The target, a DUF3291 domain-containing protein: MPPLPWRTKLPASPHQEYLVMASRLPLRSHRTIPRFLGLTMSVARQLEGTSGLVGYRLLAQPMRKTFWTLSAWTDRDALDAFVRTMPHLAVMGKLRTQMGPTRFTTWMAPGSALPIAWDDAMERLRRVPAPEGPASR

The starting design, a 76-residue minibinder: DDDDDLSPEERRKFRRKFRKFLRYLMRNANGNDLVEFDPDDFARMFAGDDDDDSAEDAKAAAKGIFFVFLLLAYPQ

Backbone model:
């Protein structure tokens, strides 16, 4: 079956290169979910006016408590600006303790290759080594 | 300081909404391991069980879930 098309925020030019980010996020426990949802609502209000987001998709594995994201950005500067605009609050550190080992990867793709298929993104994520430092366990 | 993140009533509201979210995922799984979900469906689901929460608040929450997931995965 073909995957669901993602929501395009900006039209993609077939020849232009876009930055794609894929991520895998396992949850450790359901007990912290109310806190997680509360924080997402607070963060969402601060994110009005996000620019450079071309489109995104979300995938869940409910039996494995795991979520996956895909997004495409006009360039790396757009993704980096978004990340830097977000509050670097202690709440994000608390959320990270509630996750299992997370993974992400980025690559460039032409507009003609969007939306990225989940199988492609998952294969790329399988090749990512475990995060360094005090990151997820 | 950590205890001031959410009141008991806020926790109860979010727990209800999380159970609705899980029910949505299980319904749409239909025996499959993978469920793609649309943020607009998520927002609609959060908009109006038995609360006065506006549809805009629920829509912001759905978009916020994506952004928080992105930030949790992307190191800073």
């Amino acid at each position: 079956m073909p995957p669901l098309p993602w929501r395009t925020k900006l039209p993609a030019s077939p020849h232009q290169e876009y930055l794609v980010m894929a991520s895998r996020l396992p949850l450790r426990s359901h007990r912290t979910i109310p806190r997680f949802l509360g924080l997402t609502m607070s963060v969402a209000r601060q994110l009005e006016g996000t620019s450079g987001l071309v489109g995104y998709r979300l995938l869940a594995q409910p039996m494995r408590k795991t979520f996956w994201t895909l997004s495409a950005w006009t360039d790396r500067d757009a993704l980096d600006a978004f990340v830097r605009t977000m509050p670097h609050l202690a709440v994000m550190g608390k959320l990270r303790t509630q996750m299992g080992p997370t993974r992400f990867t980025t690559w460039m793709a032409p507009g003609s290759a969007l939306p990225i298929a989940w199988d492609d993104a998952m294969e790329r994520l399988r090749r990512v080594p475990a995060p360094e430092g005090p990151a997820s366990r | 300081d950590d205890d001031d993140d959410l009141s008991p009533e806020e926790r109860r509201k979010f727990r209800r909404k999380f159970r609705k979210f899980l029910r949505y995922l299980m319904r749409n799984a239909n025996g499959n391991d993978l469920v793609e979900f649309d943020p607009d469906d998520f927002a609609r689901m959060f908009a109006g069980d038995d609360d006065d929460d506006s549809a805009e608040d629920a829509k912001a929450a759905a978009k916020g879930i994506f952004f928080v997931f992105l930030l949790l995965a992307y190191p800073q």

The site was largely hydrophobic. The binder's third helix lay against target residues including Y56, F82 and M92, while its first helix covered target I33, L37 and P62. A binder loop paired with the target strand at L58 and A60, and target arginines offered salt bridges around the edge. All structures and effects described here were computed, and none has been confirmed by experiment.

The first variant, F37D in the binder's loop, was predicted to bind more weakly than the starting design. The phenylalanine had made a backbone hydrogen bond to target L58 and rested against L58, A60 and F67. Aspartate gave no reliable pose, probably because burying a charge there was costly.

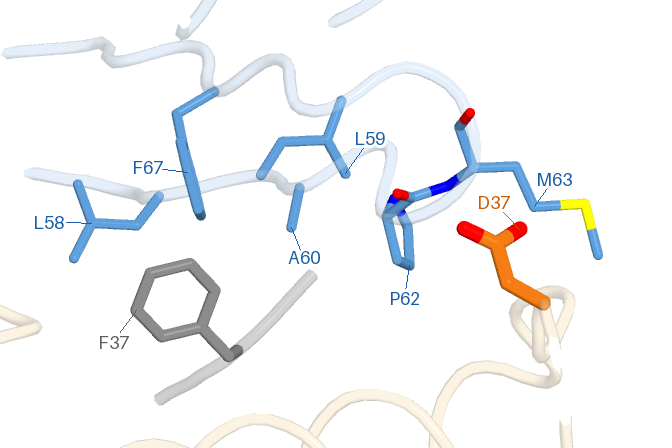
F37D overlaid on the earlier pose, with the old side chain gray, the new one orange and target L58, A60 and F67 blue. The close-ups each come from a single predicted structure, whose polar contacts are dashed; the text follows the consensus of the predictions, so the two can differ.

Q76N, at the binder's C-terminus, left predicted binding about the same. The shorter amide gave up packing against target V83 and H88 and only grazed V83 and R96, suggesting that this packing mattered little.

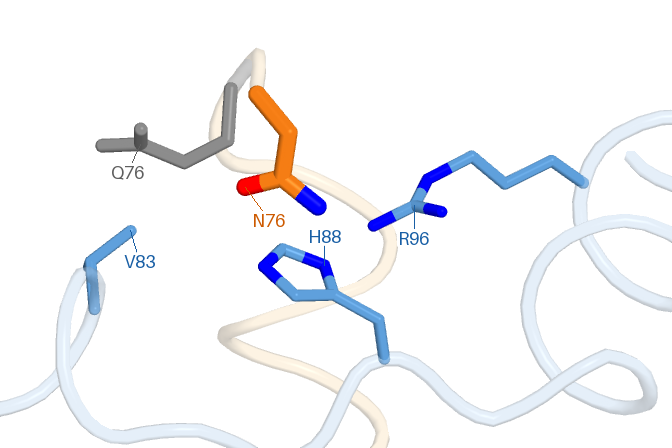
Q76N beside target V83, H88 and R96.

F21Q in the first helix was predicted to weaken binding. The ring had leaned on target F67, and with glutamine the binder could not be placed confidently. A polar amide was presumably a poor partner for that aromatic surface.

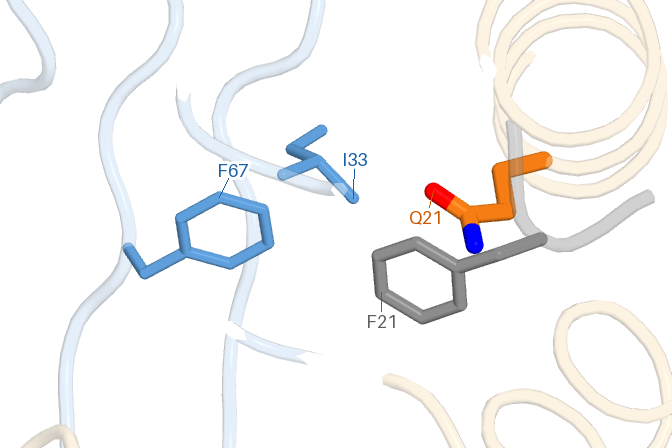
F21Q with target I33 and F67.

D2G made no appreciable difference to predicted binding. Neither residue held a steady contact with the target from this spot near the binder's N-terminus.

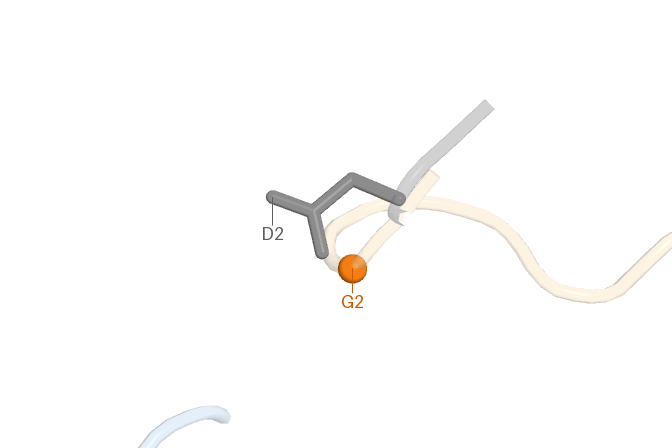
D2G, with the old binder overlaid on the new pose and no target residue close enough to draw.

With P39D in the second helix, the binder was predicted to bind more weakly. Proline had sat against target Y56, whereas aspartate left the pose uncertain, suggesting a preference for a nonpolar side chain.

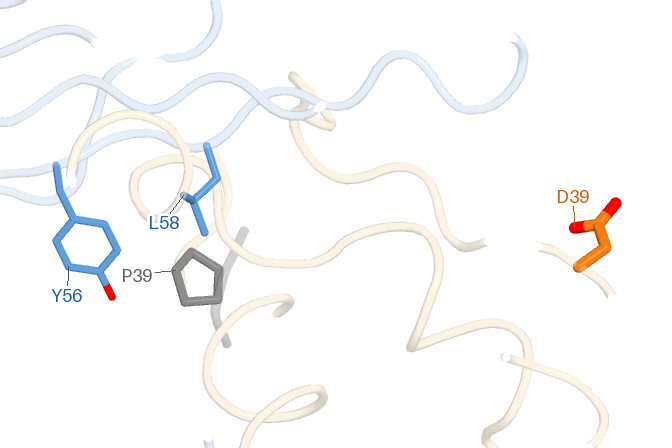
P39D overlaid on the earlier pose, near target Y56 and L58.

Next door, D40W left predicted binding essentially unchanged. Both side chains only brushed target R7, so the large ring apparently found little to cover.

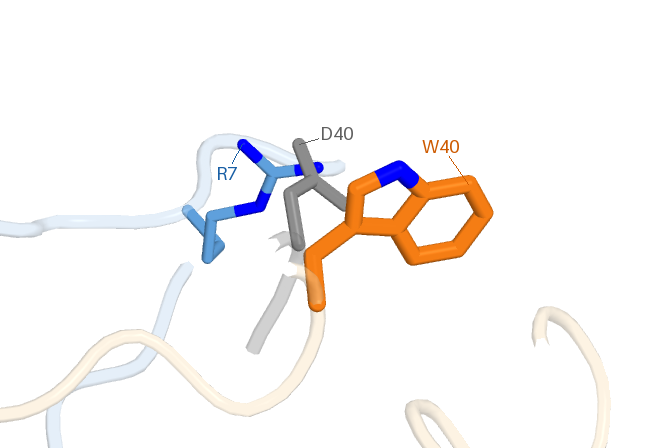
D40W beside target R7.

L25Q, F66S and L71A together were predicted to weaken binding. Binder L25 had touched target A60 and P62, F66 the target sheet around Y56 and L58, and L71 target F82, V83 and M86. No dependable pose remained, plausibly because so much hydrophobic surface was removed, though no single mutation could be blamed.

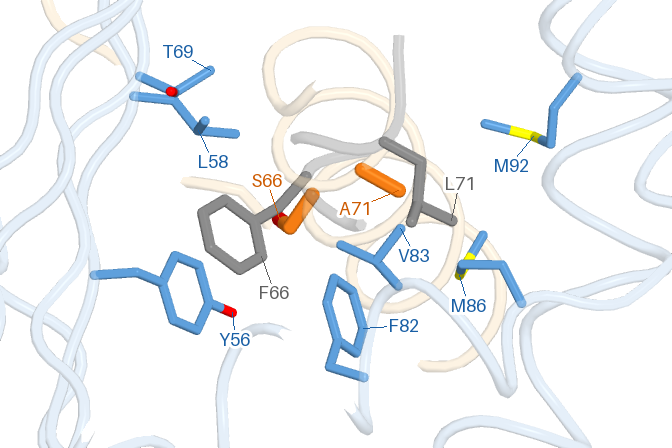
F66S and L71A among target Y56, L58, F82, V83 and M86.

The variant combining F18W and F66L was predicted to bind much more tightly. Tryptophan kept the contact with target I33 and exchanged target L37 for F67, while binder F42 picked up L37. Leucine retained target Y56 and L58 but released L53, T69 and S71. Better overall fit may have outweighed those losses, although the two contributions were not separated. Both mutations were carried forward in the best design so far.

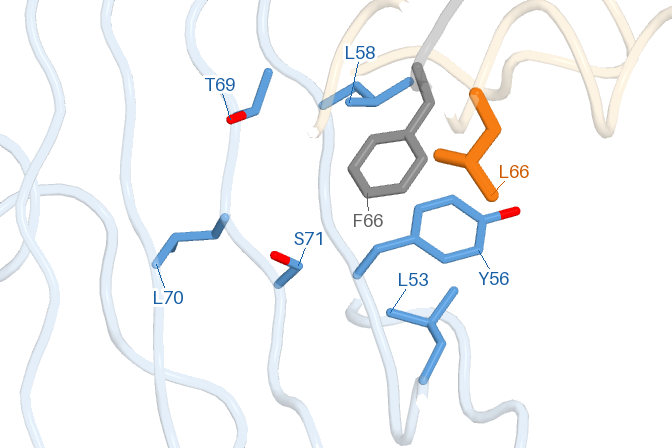
F66L with target L53, Y56, L58, T69 and S71.

Adding A60F was predicted to strengthen binding further. Alanine had scarcely reached target A44, but phenylalanine spread across target M41, A44 and R45, probably burying helix surface that a methyl group left open. This mutation was also kept.

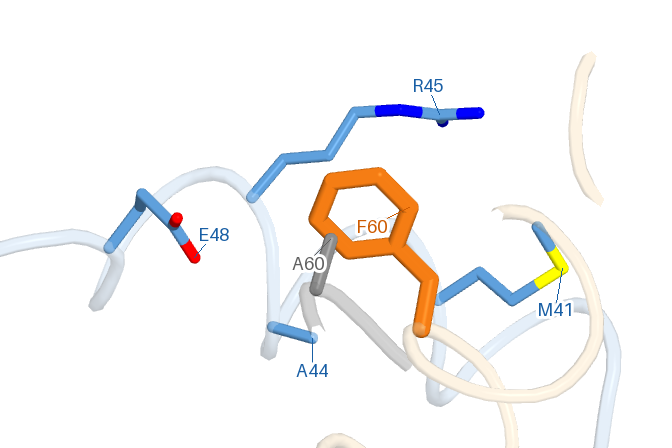
A60F beside target M41, A44, R45 and E48.

Against that new best design, F14A with L72M was predicted to bind far more weakly. Alanine kept target P34 but lost L37. Methionine stayed among target M92, L95, R96 and M99, yet lost target L25 and a backbone hydrogen bond to R96. Either mutation could have loosened the fit.

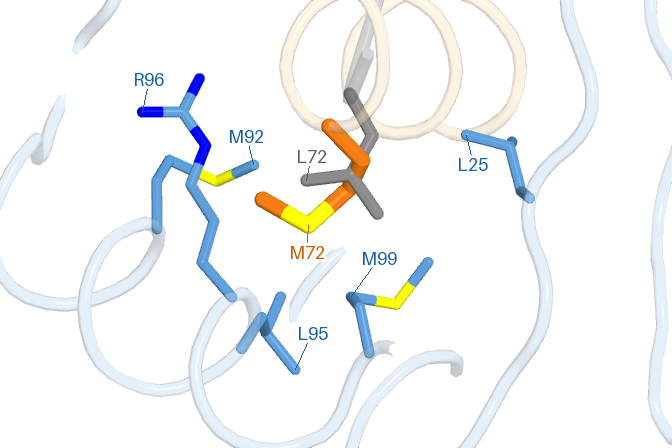
L72M among target L25, M92, L95, R96 and M99.

F14A and L72M, now joined by N28L, were again predicted to bind much more weakly than the best design so far. Binder position 28 had no stable target contact with either side chain. The other two positions again lost target L37 and L25, and this time M92 as well.

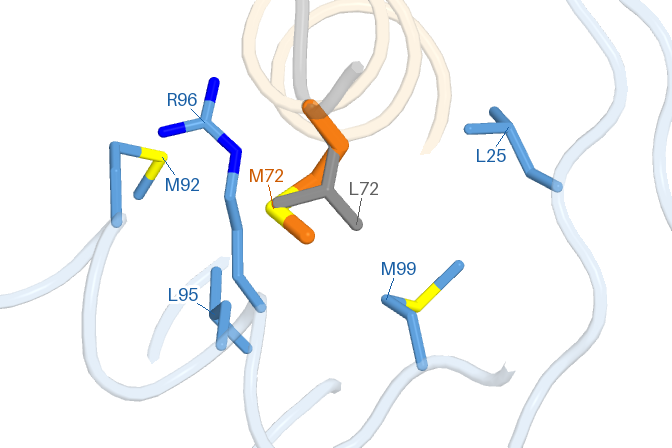
L72M in the triple variant, with target L25, M92, L95, R96 and M99.

L25I with L66G was predicted to weaken binding sharply, and no reliable pose emerged. Binder L25 had covered target A60, P62 and F67, and binder L66 target Y56 and L58. Glycine removes the side chain and tends to destabilize helices, making it a likely cause, but isoleucine's different branching could also have contributed.

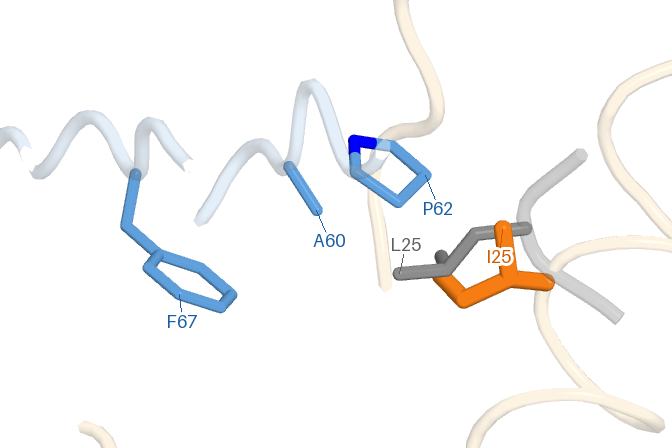
L25I near target A60, P62 and F67.

K63E alone was predicted to weaken binding greatly. Lysine had lain against target A44 and formed a salt bridge with target E48. Glutamate instead paired with target K9 and touched Y56. The new pairing apparently could not replace the old one, and several contacts in and just after the binder's first helix also disappeared.

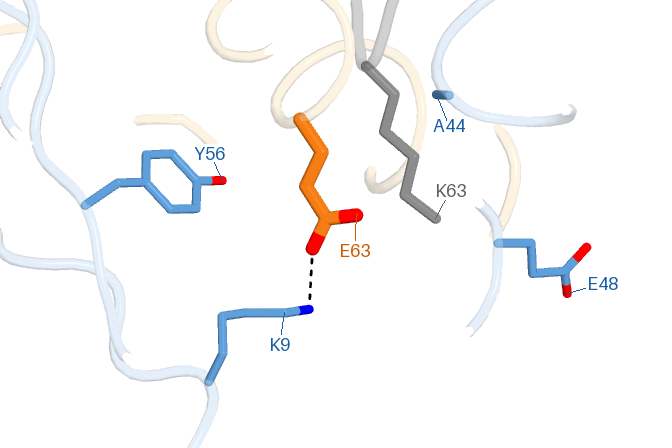
K63E with target K9, A44, E48 and Y56.

The A61G variant was predicted to bind far more weakly. Alanine had only skimmed target T40 and M41, and glycine still skimmed M41, so direct contacts explained little. A more flexible helix may have been responsible, consistent with binder F60 losing target M41.

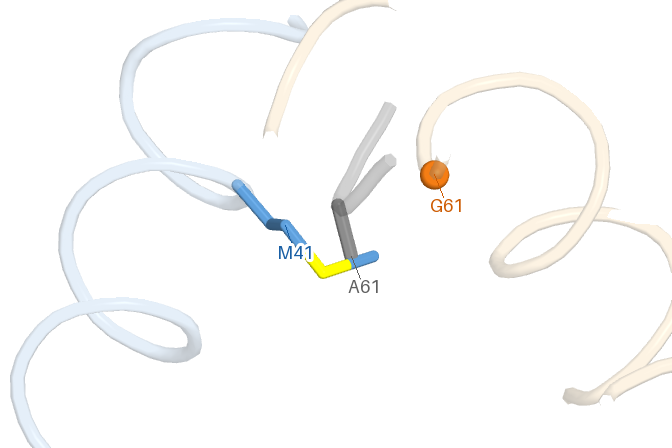
A61G near target M41, with the old binder overlaid on the new pose.

Together, F14G, M26R and F60L were predicted to weaken binding substantially. Glycine lost target L37 and hardly reached P34, while arginine gave up methionine's contact with target P62. Leucine preserved the contacts with target M41, A44 and R45, which pointed toward the two first-helix mutations without clearing F60L.

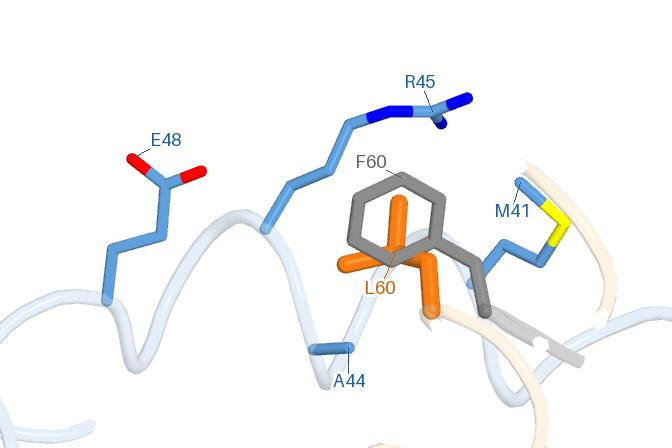
F60L beside target M41, A44, R45 and E48.

A variant carrying F69V, L70Y and P75L was predicted to bind much more weakly. Binder F69 had contacted target L25 and F67, binder L70 target Y56, T69 and S71, and binder P75 target F104. Shrinking one packed side chain while enlarging its neighbour may have spoiled the fit, but the pose was too uncertain to tell.

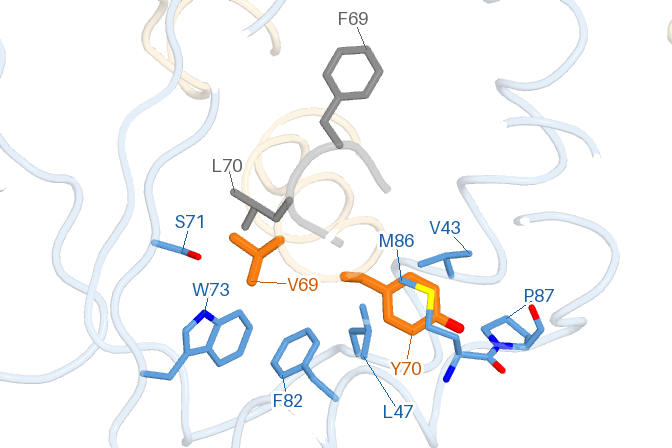
L70Y and F69V overlaid on the earlier pose, near target L47, S71, W73 and F82.

D4E, L70E and Y74E were predicted to weaken binding severely, leaving no trustworthy pose. Binder D4 had touched target L39. Binder Y74 had nestled among target M21, L79, V83 and F104 while hydrogen bonding to R76 and D80. Placing charges at the packed positions 70 and 74 probably cost more than the conservative change at position 4.

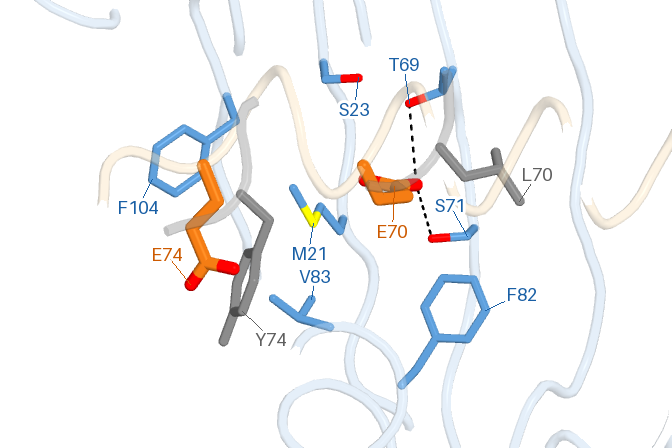
Y74E and L70E among target M21, T69, S71, V83 and F104.

The combination of P39I, I65L and P75L was predicted to bind more tightly, and all three were kept. Isoleucine held target L58 but released Y56, and binder position 65 shifted from target L37 to I33. L75 left target F104 for V83 and M92 and gained a backbone hydrogen bond to R96. These nonpolar replacements may have seated the helices better, though none was tested alone. P75L had also appeared in a much weaker predicted binder, so the accompanying mutations evidently mattered.

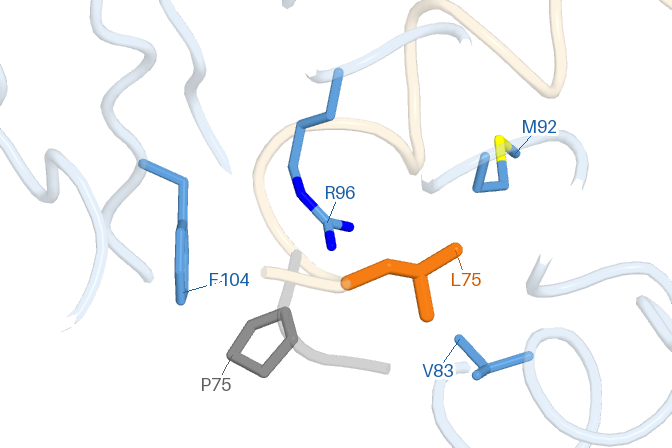
P75L with target V83, M92, R96 and F104.

That variant was the best overall. It carried F18W, P39I, A60F, I65L, F66L and P75L, had a confidently modelled interface, and was predicted to bind far more tightly than the starting design.

The final sequence: DDDDDLSPEERRKFRRKWRKFLRYLMRNANGNDLVEFDIDDFARMFAGDDDDDSAEDAKFAAKGLLFVFLLLAYLQ

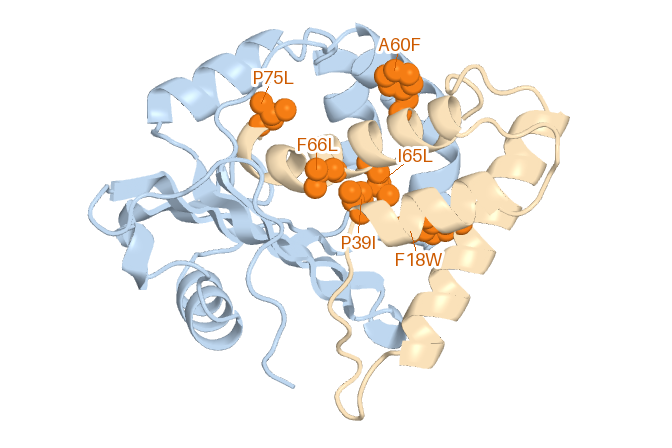
The final complex, with the target pale blue, the binder pale orange and side chains that differ from the start as orange spheres.

Overall, the predictions favored a third helix with a broad hydrophobic face. In the best design, binder F60 covered target A44 and R45, leucines filled binder positions 65, 66, 70, 71, 72 and 75, F69 met the target sheet, and Y74 combined packing with hydrogen bonds. Elsewhere on the binder, they favored phenylalanine at 21 and in the strand-pairing loop at 37, aromatics at 14 and 18, and nonpolar residues at 25, 26 and 39. Many of these preferences rested on grouped mutations and were correspondingly tentative.

The predictions also favored keeping binder K63 near target E48 and alanine at binder position 61. They disfavored acidic residues at binder positions 37, 39 and 63, and probably 70 and 74, along with glycine in the interface helices and polar replacements for packed side chains. Binder positions 2, 40 and 76 each tolerated the one substitution tried.